# Substitutions in a minibinder against a Kiloniella PAS domain

Our target comes from a PAS domain-containing protein of Kiloniella: MAKPKKFYTPSFDEGFLDHCDDRIAAFYNMWKSKCKNNVIPARSDFDPIDMVEFLPGITLVDVDQKTLDLTYRLVGTNEVAVRGKDPTGDSVREHFHATTWEDTWQNYHHAIVNQGIVFDDMDMPNANGIIVGDETIFVPLSPDGEHVNMVMLYSIQREPSK

We start from this 90-residue minibinder: SIEKRIKELDKEGAKDIVRFSLSEGTLNKYEAFVKLLERYVEKYKDTKFYGDFKKLLDELKGSGGKNVDYEALIDAIADVLLKVALDAMQ

Predicted structure:
Amino acid sequence: MAKPKKFYTPSFDEGFLDHCDDRIAAFYNMWKSKCKNNVIPARSDFDPIDMVEFLPGITLVDVDQKTLDLTYRLVGTNEVAVRGKDPTGDSVREHFHATTWEDTWQNYHHAIVNQGIVFDDMDMPNANGIIVGDETIFVPLSPDGEHVNMVMLYSIQREPSK
Amino acid sequence: SIEKRIKELDKEGAKDIVRFSLSEGTLNKYEAFVKLLERYVEKYKDTKFYGDFKKLLDELKGSGGKNVDYEALIDAIADVLLKVALDAMQ
Repeated sequence: MAKPKKFYTPSFDEGFLDHCDDRIAAFYNMWKSKCKNNVIPARSDFDPIDMVEFLPGITLVDVDQKTLDLTYRLVGTNEVAVRGKDPTGDSVREHFHATTWEDTWQNYHHAIVNQGIVFDDMDMPNANGIIVGDETIFVPLSPDGEHVNMVMLYSIQREPSK
Repeated sequence: SIEKRIKELDKEGAKDIVRFSLSEGTLNKYEAFVKLLERYVEKYKDTKFYGDFKKLLDELKGSGGKNVDYEALIDAIADVLLKVALDAMQ
């Protein structure tokens, strides 16, 4: 059965674990393991030596605590290659790599306000114009367990599902 | 395990570690690199890698942040991390 050609529809619960790429599940489980007593982790809870396999697909986004403006803090090397440029230091609103700003903001807003997980799966052209499956998970980070100051994304490329 | 991750480390992985480490604070670029190098100098102070990190730190401080090729500095730090990783395999 062919997949429907529908609007962008992200997942906001753990249901994505039933069908996501194993790498996405591994990343989620790593983040989840840092949620001591169901409190979302801080940026400082992540040591890069323990997560080397994920780093090329990582994006870190700063959340301005006064304005909620979003700024790219770090974009991993695979993500730079996919985008065709390195947007580090730029506004997410002006440089996002997704469908629309409204859809993009919906995902960040859920991570920031609800301290929730977002899973995003759609076929997109890469930097060379080749259509690939793009799976992205958004996880919140907080220095105090209450205010999300950073959102961490992990993205992978796979061939589109049939 | 940490040992398995070190054994599989390549140049691009080492550069990714450096970039991620630099992303933790809100310091300007010069200060972020100084802090990172100071941490590596302290961490490896009793090893043969101390001189490698100290040289990079001293060169950076000597420049005062002027005309620094920070991409080249990431490469240089990553090279030392690879030496650390290779030594750990022996």

Let's get our bearings. On the target, F46, P48, I49, M51, V52, L55, I58, L60 and L74 form a hydrophobic surface, with R43, D50, E53, R73 and T77 offering polar partners. The binder meets it mainly through helix 2, with help from helix 1 and neighboring loops. All the structures and binding outcomes here are computed, and none is measured. Each variant makes one substitution in the best design so far, which we'll call the template.

## D16H

We begin in binder helix 2 with D16H, and predicted affinity decreases sharply. The aspartate rests against target L55. Histidine keeps that contact, reaches target P56 and T77, and hydrogen-bonds to T77. Meanwhile, binder F20 loses touch with target L74. That loss may outweigh the local gains, though this is only an inference. We keep the starting design.

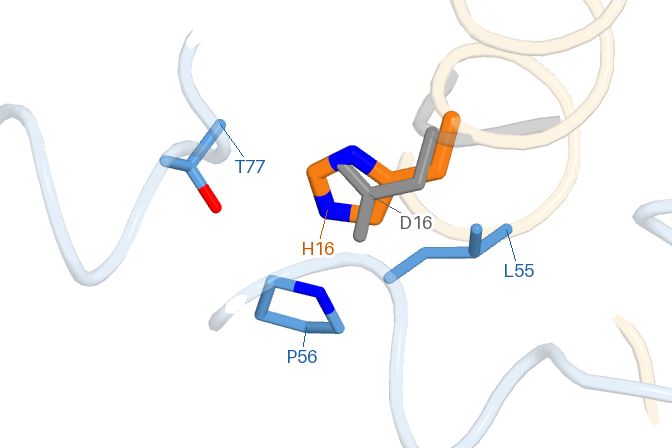
D16H beside target L55, P56 and T77, with the old side chain gray, the new one orange and target residues blue. Throughout, dashed lines are the polar contacts of just the one model drawn; some don't hold up in repeat predictions, and the text doesn't count them.

## S23F

Further along the helix, S23F underperforms badly in silico. The serine fits against target R73 and L74, whereas the variant cannot be placed on the target reliably. There is probably too little room for a phenyl ring.

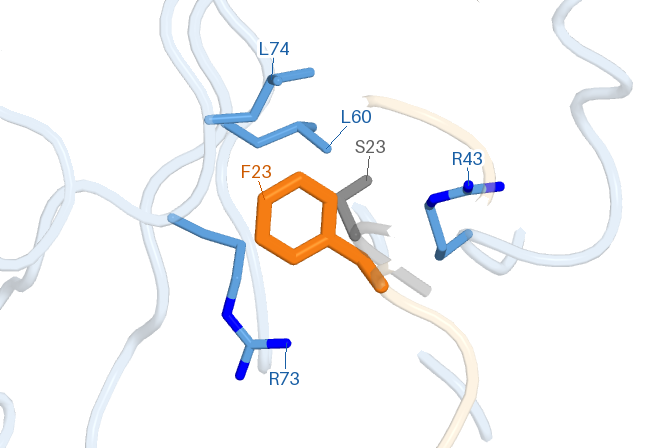
S23F with target R43, L60, R73 and L74.

## F20W

With F20W, in the same helix, predicted affinity increases. The phenylalanine sits among target R43, F46, P48, M51, L55, I58, L60 and L74, with a backbone hydrogen bond to R43. Tryptophan preserves all of this and extends to target M152, while binder S23 gains hydrogen bonds to target R43. The larger ring seems to fill this mostly hydrophobic pocket more completely. This variant becomes the template.

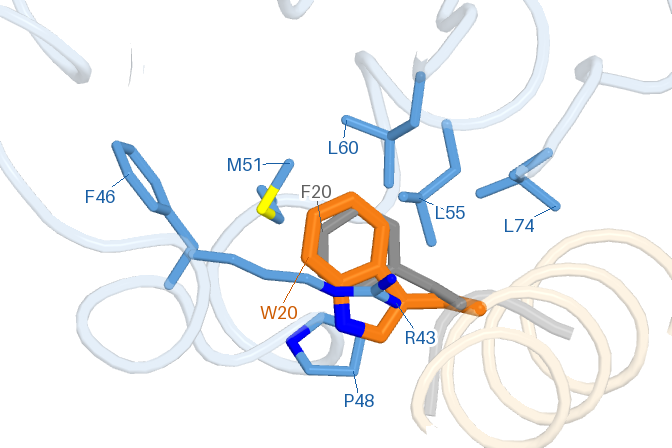
F20W among target R43, F46, P48, M51, L55, L60 and L74.

## T26I

Now to the loop after helix 2, where T26I brings a large decrease in predicted affinity. Both threonine and isoleucine only graze target R73, so the contacts don't explain it. Perhaps the threonine hydroxyl helps shape the loop.

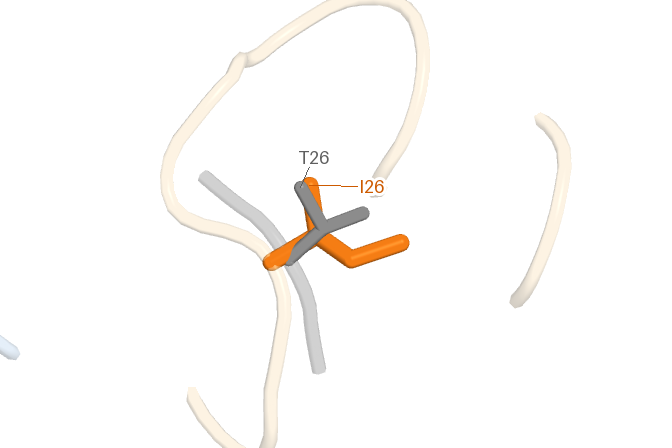
The T26I substitution in the binder loop.

## L27K

Next door, L27K underperforms the template in silico. Leucine lies against target R73, while lysine finds no lasting partner. Arginine offers a hydrocarbon stem that suits leucine, and its positive charge may repel lysine.

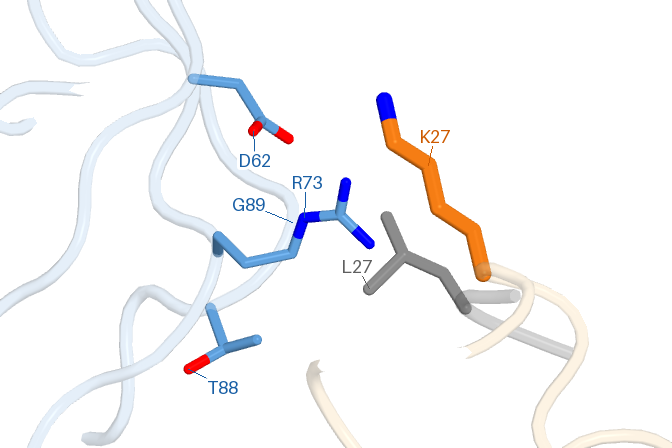
L27K with target D62, R73, T88 and G89.

## I17K

Back in helix 2, I17K decreases predicted affinity. Isoleucine covers target P48, I49 and V52, but lysine merely brushes L55. Binder W20 also loses target I58 and M152, and binder E24 loses target R43. Binder D16 gains packing and hydrogen bonds with target T77, apparently too little to repay leaving the nonpolar patch uncovered.

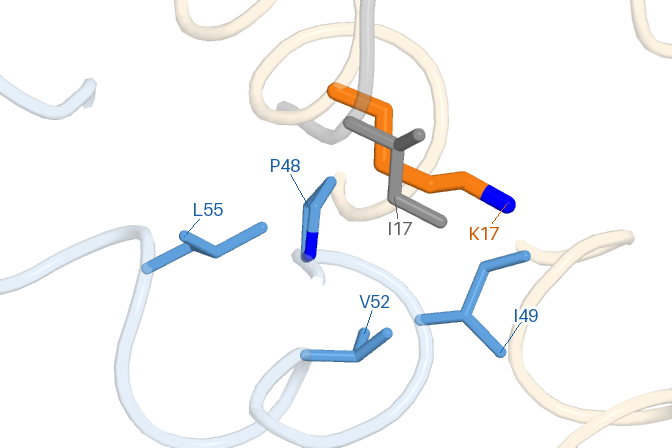
I17K near target P48, I49, V52 and L55.

## I17L

What about I17L? Predicted affinity is essentially unchanged. Leucine retains target P48, I49 and V52 and adds L55, and binder D16 picks up target P56 and T77. Notice that binder W20 and E24 lose the same contacts as in the lysine variant, which suggests that the difference lies in covering the patch. With no clear gain, the template keeps isoleucine.

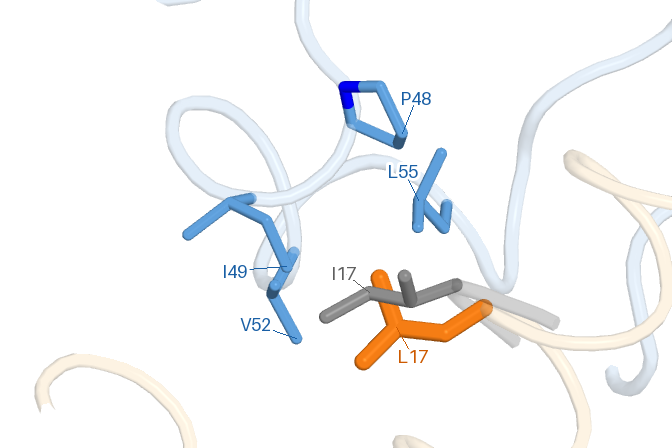
I17L near target P48, I49, V52 and L55.

## R19W

R19W, also in helix 2, falls far short of the template in silico. Arginine leans on target T77; tryptophan gives that up and only skims L74. A bulky, rigid ring may be unable to follow the path of the flexible arginine.

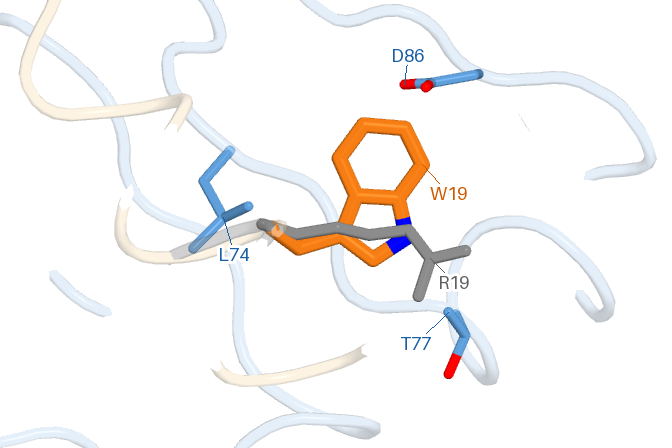
R19W with target L74, T77 and D86.

## D16H on the F20W template

Here is D16H again, now alongside W20, and it outperforms the template in silico. As before, histidine extends the contact from target L55 to P56 and T77, though without the hydrogen bond. This time binder residue 20 holds on to target L74, and binder L9 gains target I49.

So the same substitution has opposite effects in two backgrounds that differ only at position 20. Plausibly, tryptophan keeps the pocket filled while histidine makes its new contacts. We carry D16H/F20W forward as the template.

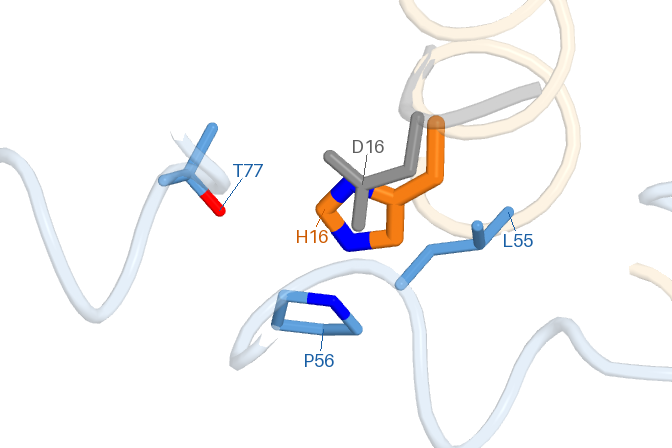
D16H on the F20W template, beside target L55, P56 and T77.

## Y30H

Moving to binder helix 3, Y30H leaves predicted affinity about where it is. Neither ring engages the target consistently, and we keep the tyrosine.

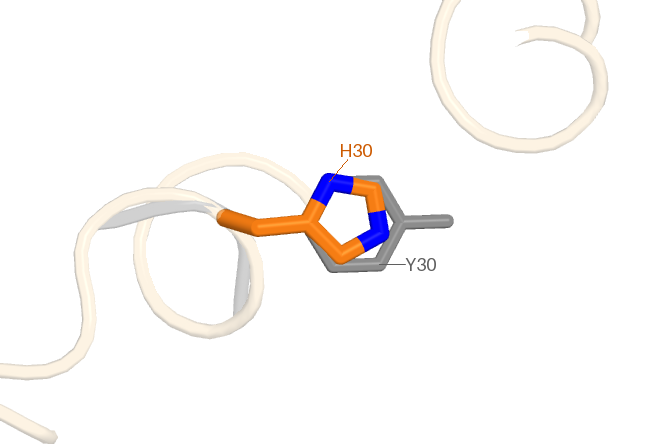
The Y30H substitution in the binder.

## N67E

N67E, in a later binder loop, performs on a par with the template in silico. Neither residue has a stable target contact, so the added charge presumably has nothing to pair with. The template stays as it is.

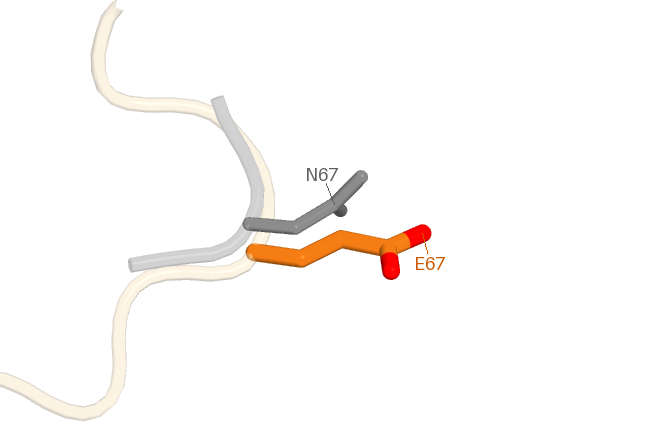
A close view of binder N67E.

## I17H

We return to helix 2 for I17H, and predicted affinity drops steeply. Of isoleucine's target partners, P48, I49 and V52, histidine keeps only P48. Binder R5 also loses its hydrogen bond to the backbone of target D50, and binder L9 comes away from target I49. Taken with lysine and leucine, this suggests that the patch prefers an aliphatic side chain to a polar one.

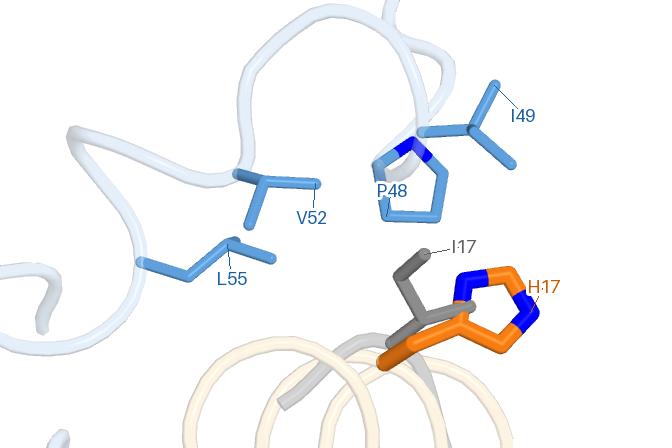
I17H near target P48, I49, V52 and L55.

## L27D

In the loop after helix 2, L27D underperforms by a wide margin in silico. Aspartate trades leucine's packing against target R73 for a salt bridge with it. Elsewhere, binder S23 loses its backbone hydrogen bond to R73, and binder L9 loses target I49. Since both charges do worse than leucine, nonpolar packing is probably what counts here. A salt bridge need not repay the cost of stripping water from its partners.

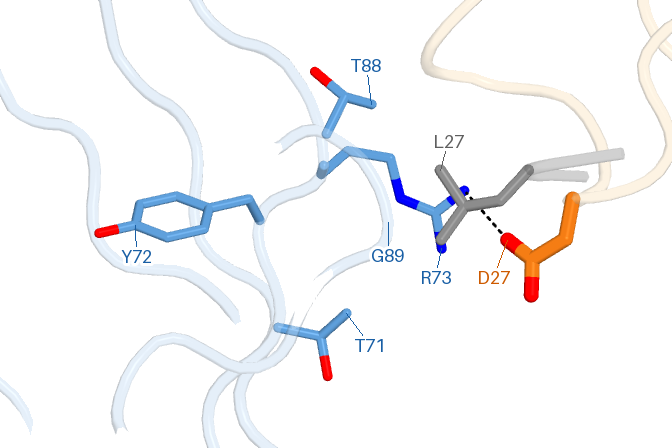
L27D with target T71, Y72, R73, T88 and G89.

## K48P

K48P makes little difference to predicted affinity. This binder loop position has no persistent target contact with either residue. It appears to tolerate proline's constrained backbone, but the substitution isn't carried forward.

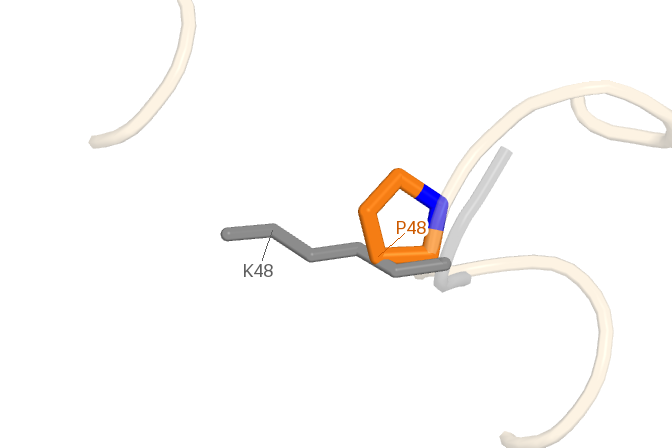
A close view of binder K48P.

## L36I

With L36I, in binder helix 3, the variant roughly matches the template in silico. Neither isomer settles against the target. Binder R5 loses its hydrogen bond to the target D50 backbone, which hints that this bond alone is not decisive. We keep the leucine.

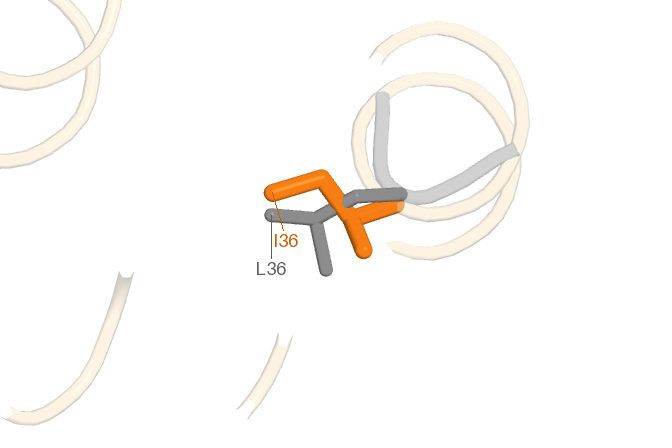
The L36I substitution in the binder.

## G13V

Early in helix 2, G13V causes predicted affinity to decrease greatly. Glycine just brushes target V52, and with valine no dependable binding arrangement emerges. A likely reading is that the helix passes too close to the target to admit a branched side chain.

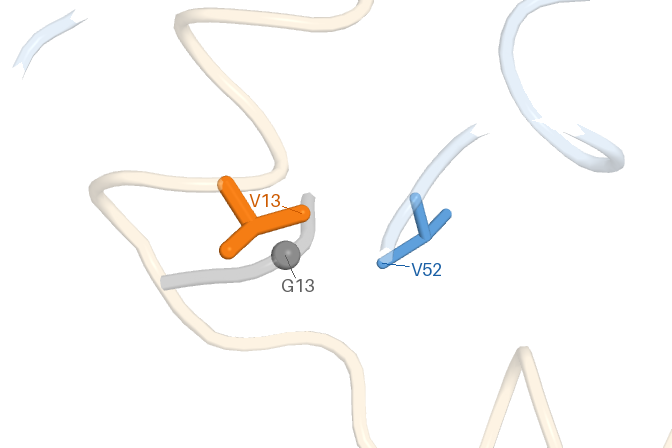
G13V beside target V52.

## R19F

R19F, in the same helix, underperforms in silico. Phenylalanine touches target T77 just as arginine does, so the contacts leave the decrease unexplained. Both aromatic replacements fare worse than arginine, whose charge or flexibility may matter.

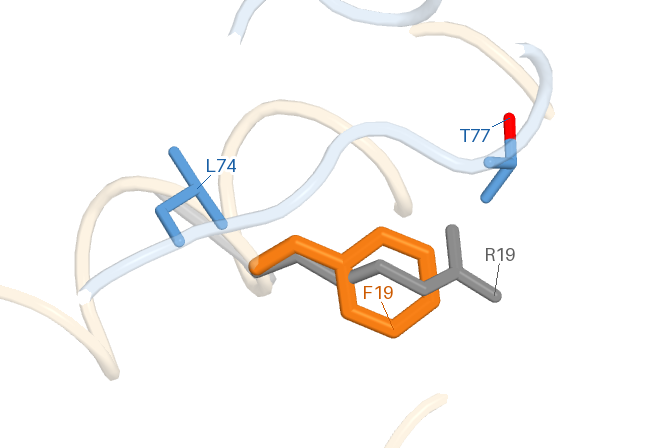
R19F with target L74 and T77.

## D16H/F20W and what the target wants

The best design overall is D16H/F20W, which far outperforms the starting design in silico and has a confidently predicted interface.

Here is its sequence: SIEKRIKELDKEGAKHIVRWSLSEGTLNKYEAFVKLLERYVEKYKDTKFYGDFKKLLDELKGSGGKNVDYEALIDAIADVLLKVALDAMQ

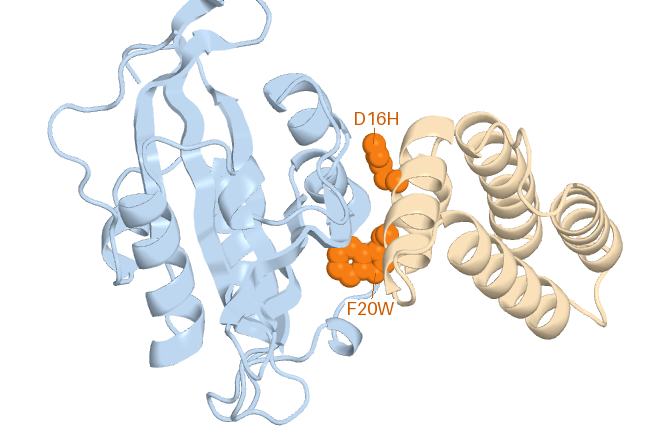
The final complex, with the target pale blue, the binder pale orange and the D16H/F20W side chains as orange spheres.

So what do the predictions favor? At the center, they favor tryptophan at binder position 20, filling the target pocket that runs from F46 and M51 to L74 and M152. With that in place, they favor histidine at 16, against target L55, P56 and T77. Position 17 is best kept aliphatic, as isoleucine or leucine, over target P48, I49 and V52.

Around this core, the preferred binder keeps G13 and S23 small, R19 against target T77, T26 in the loop and L27 against target R73. The backbones of binder S23 and G25 hydrogen-bond to that same arginine. Binder I2, R5 and L9 gather around target I49, and R5 forms a salt bridge with target E53.

The predictions argue against bulk at binder positions 13 and 23, polar side chains at 17, aromatics at 19, isoleucine at 26 and either charge at 27, while the substitutions away from the interface change little. They also disfavor histidine at 16 as long as position 20 is phenylalanine, so those two positions are best chosen together.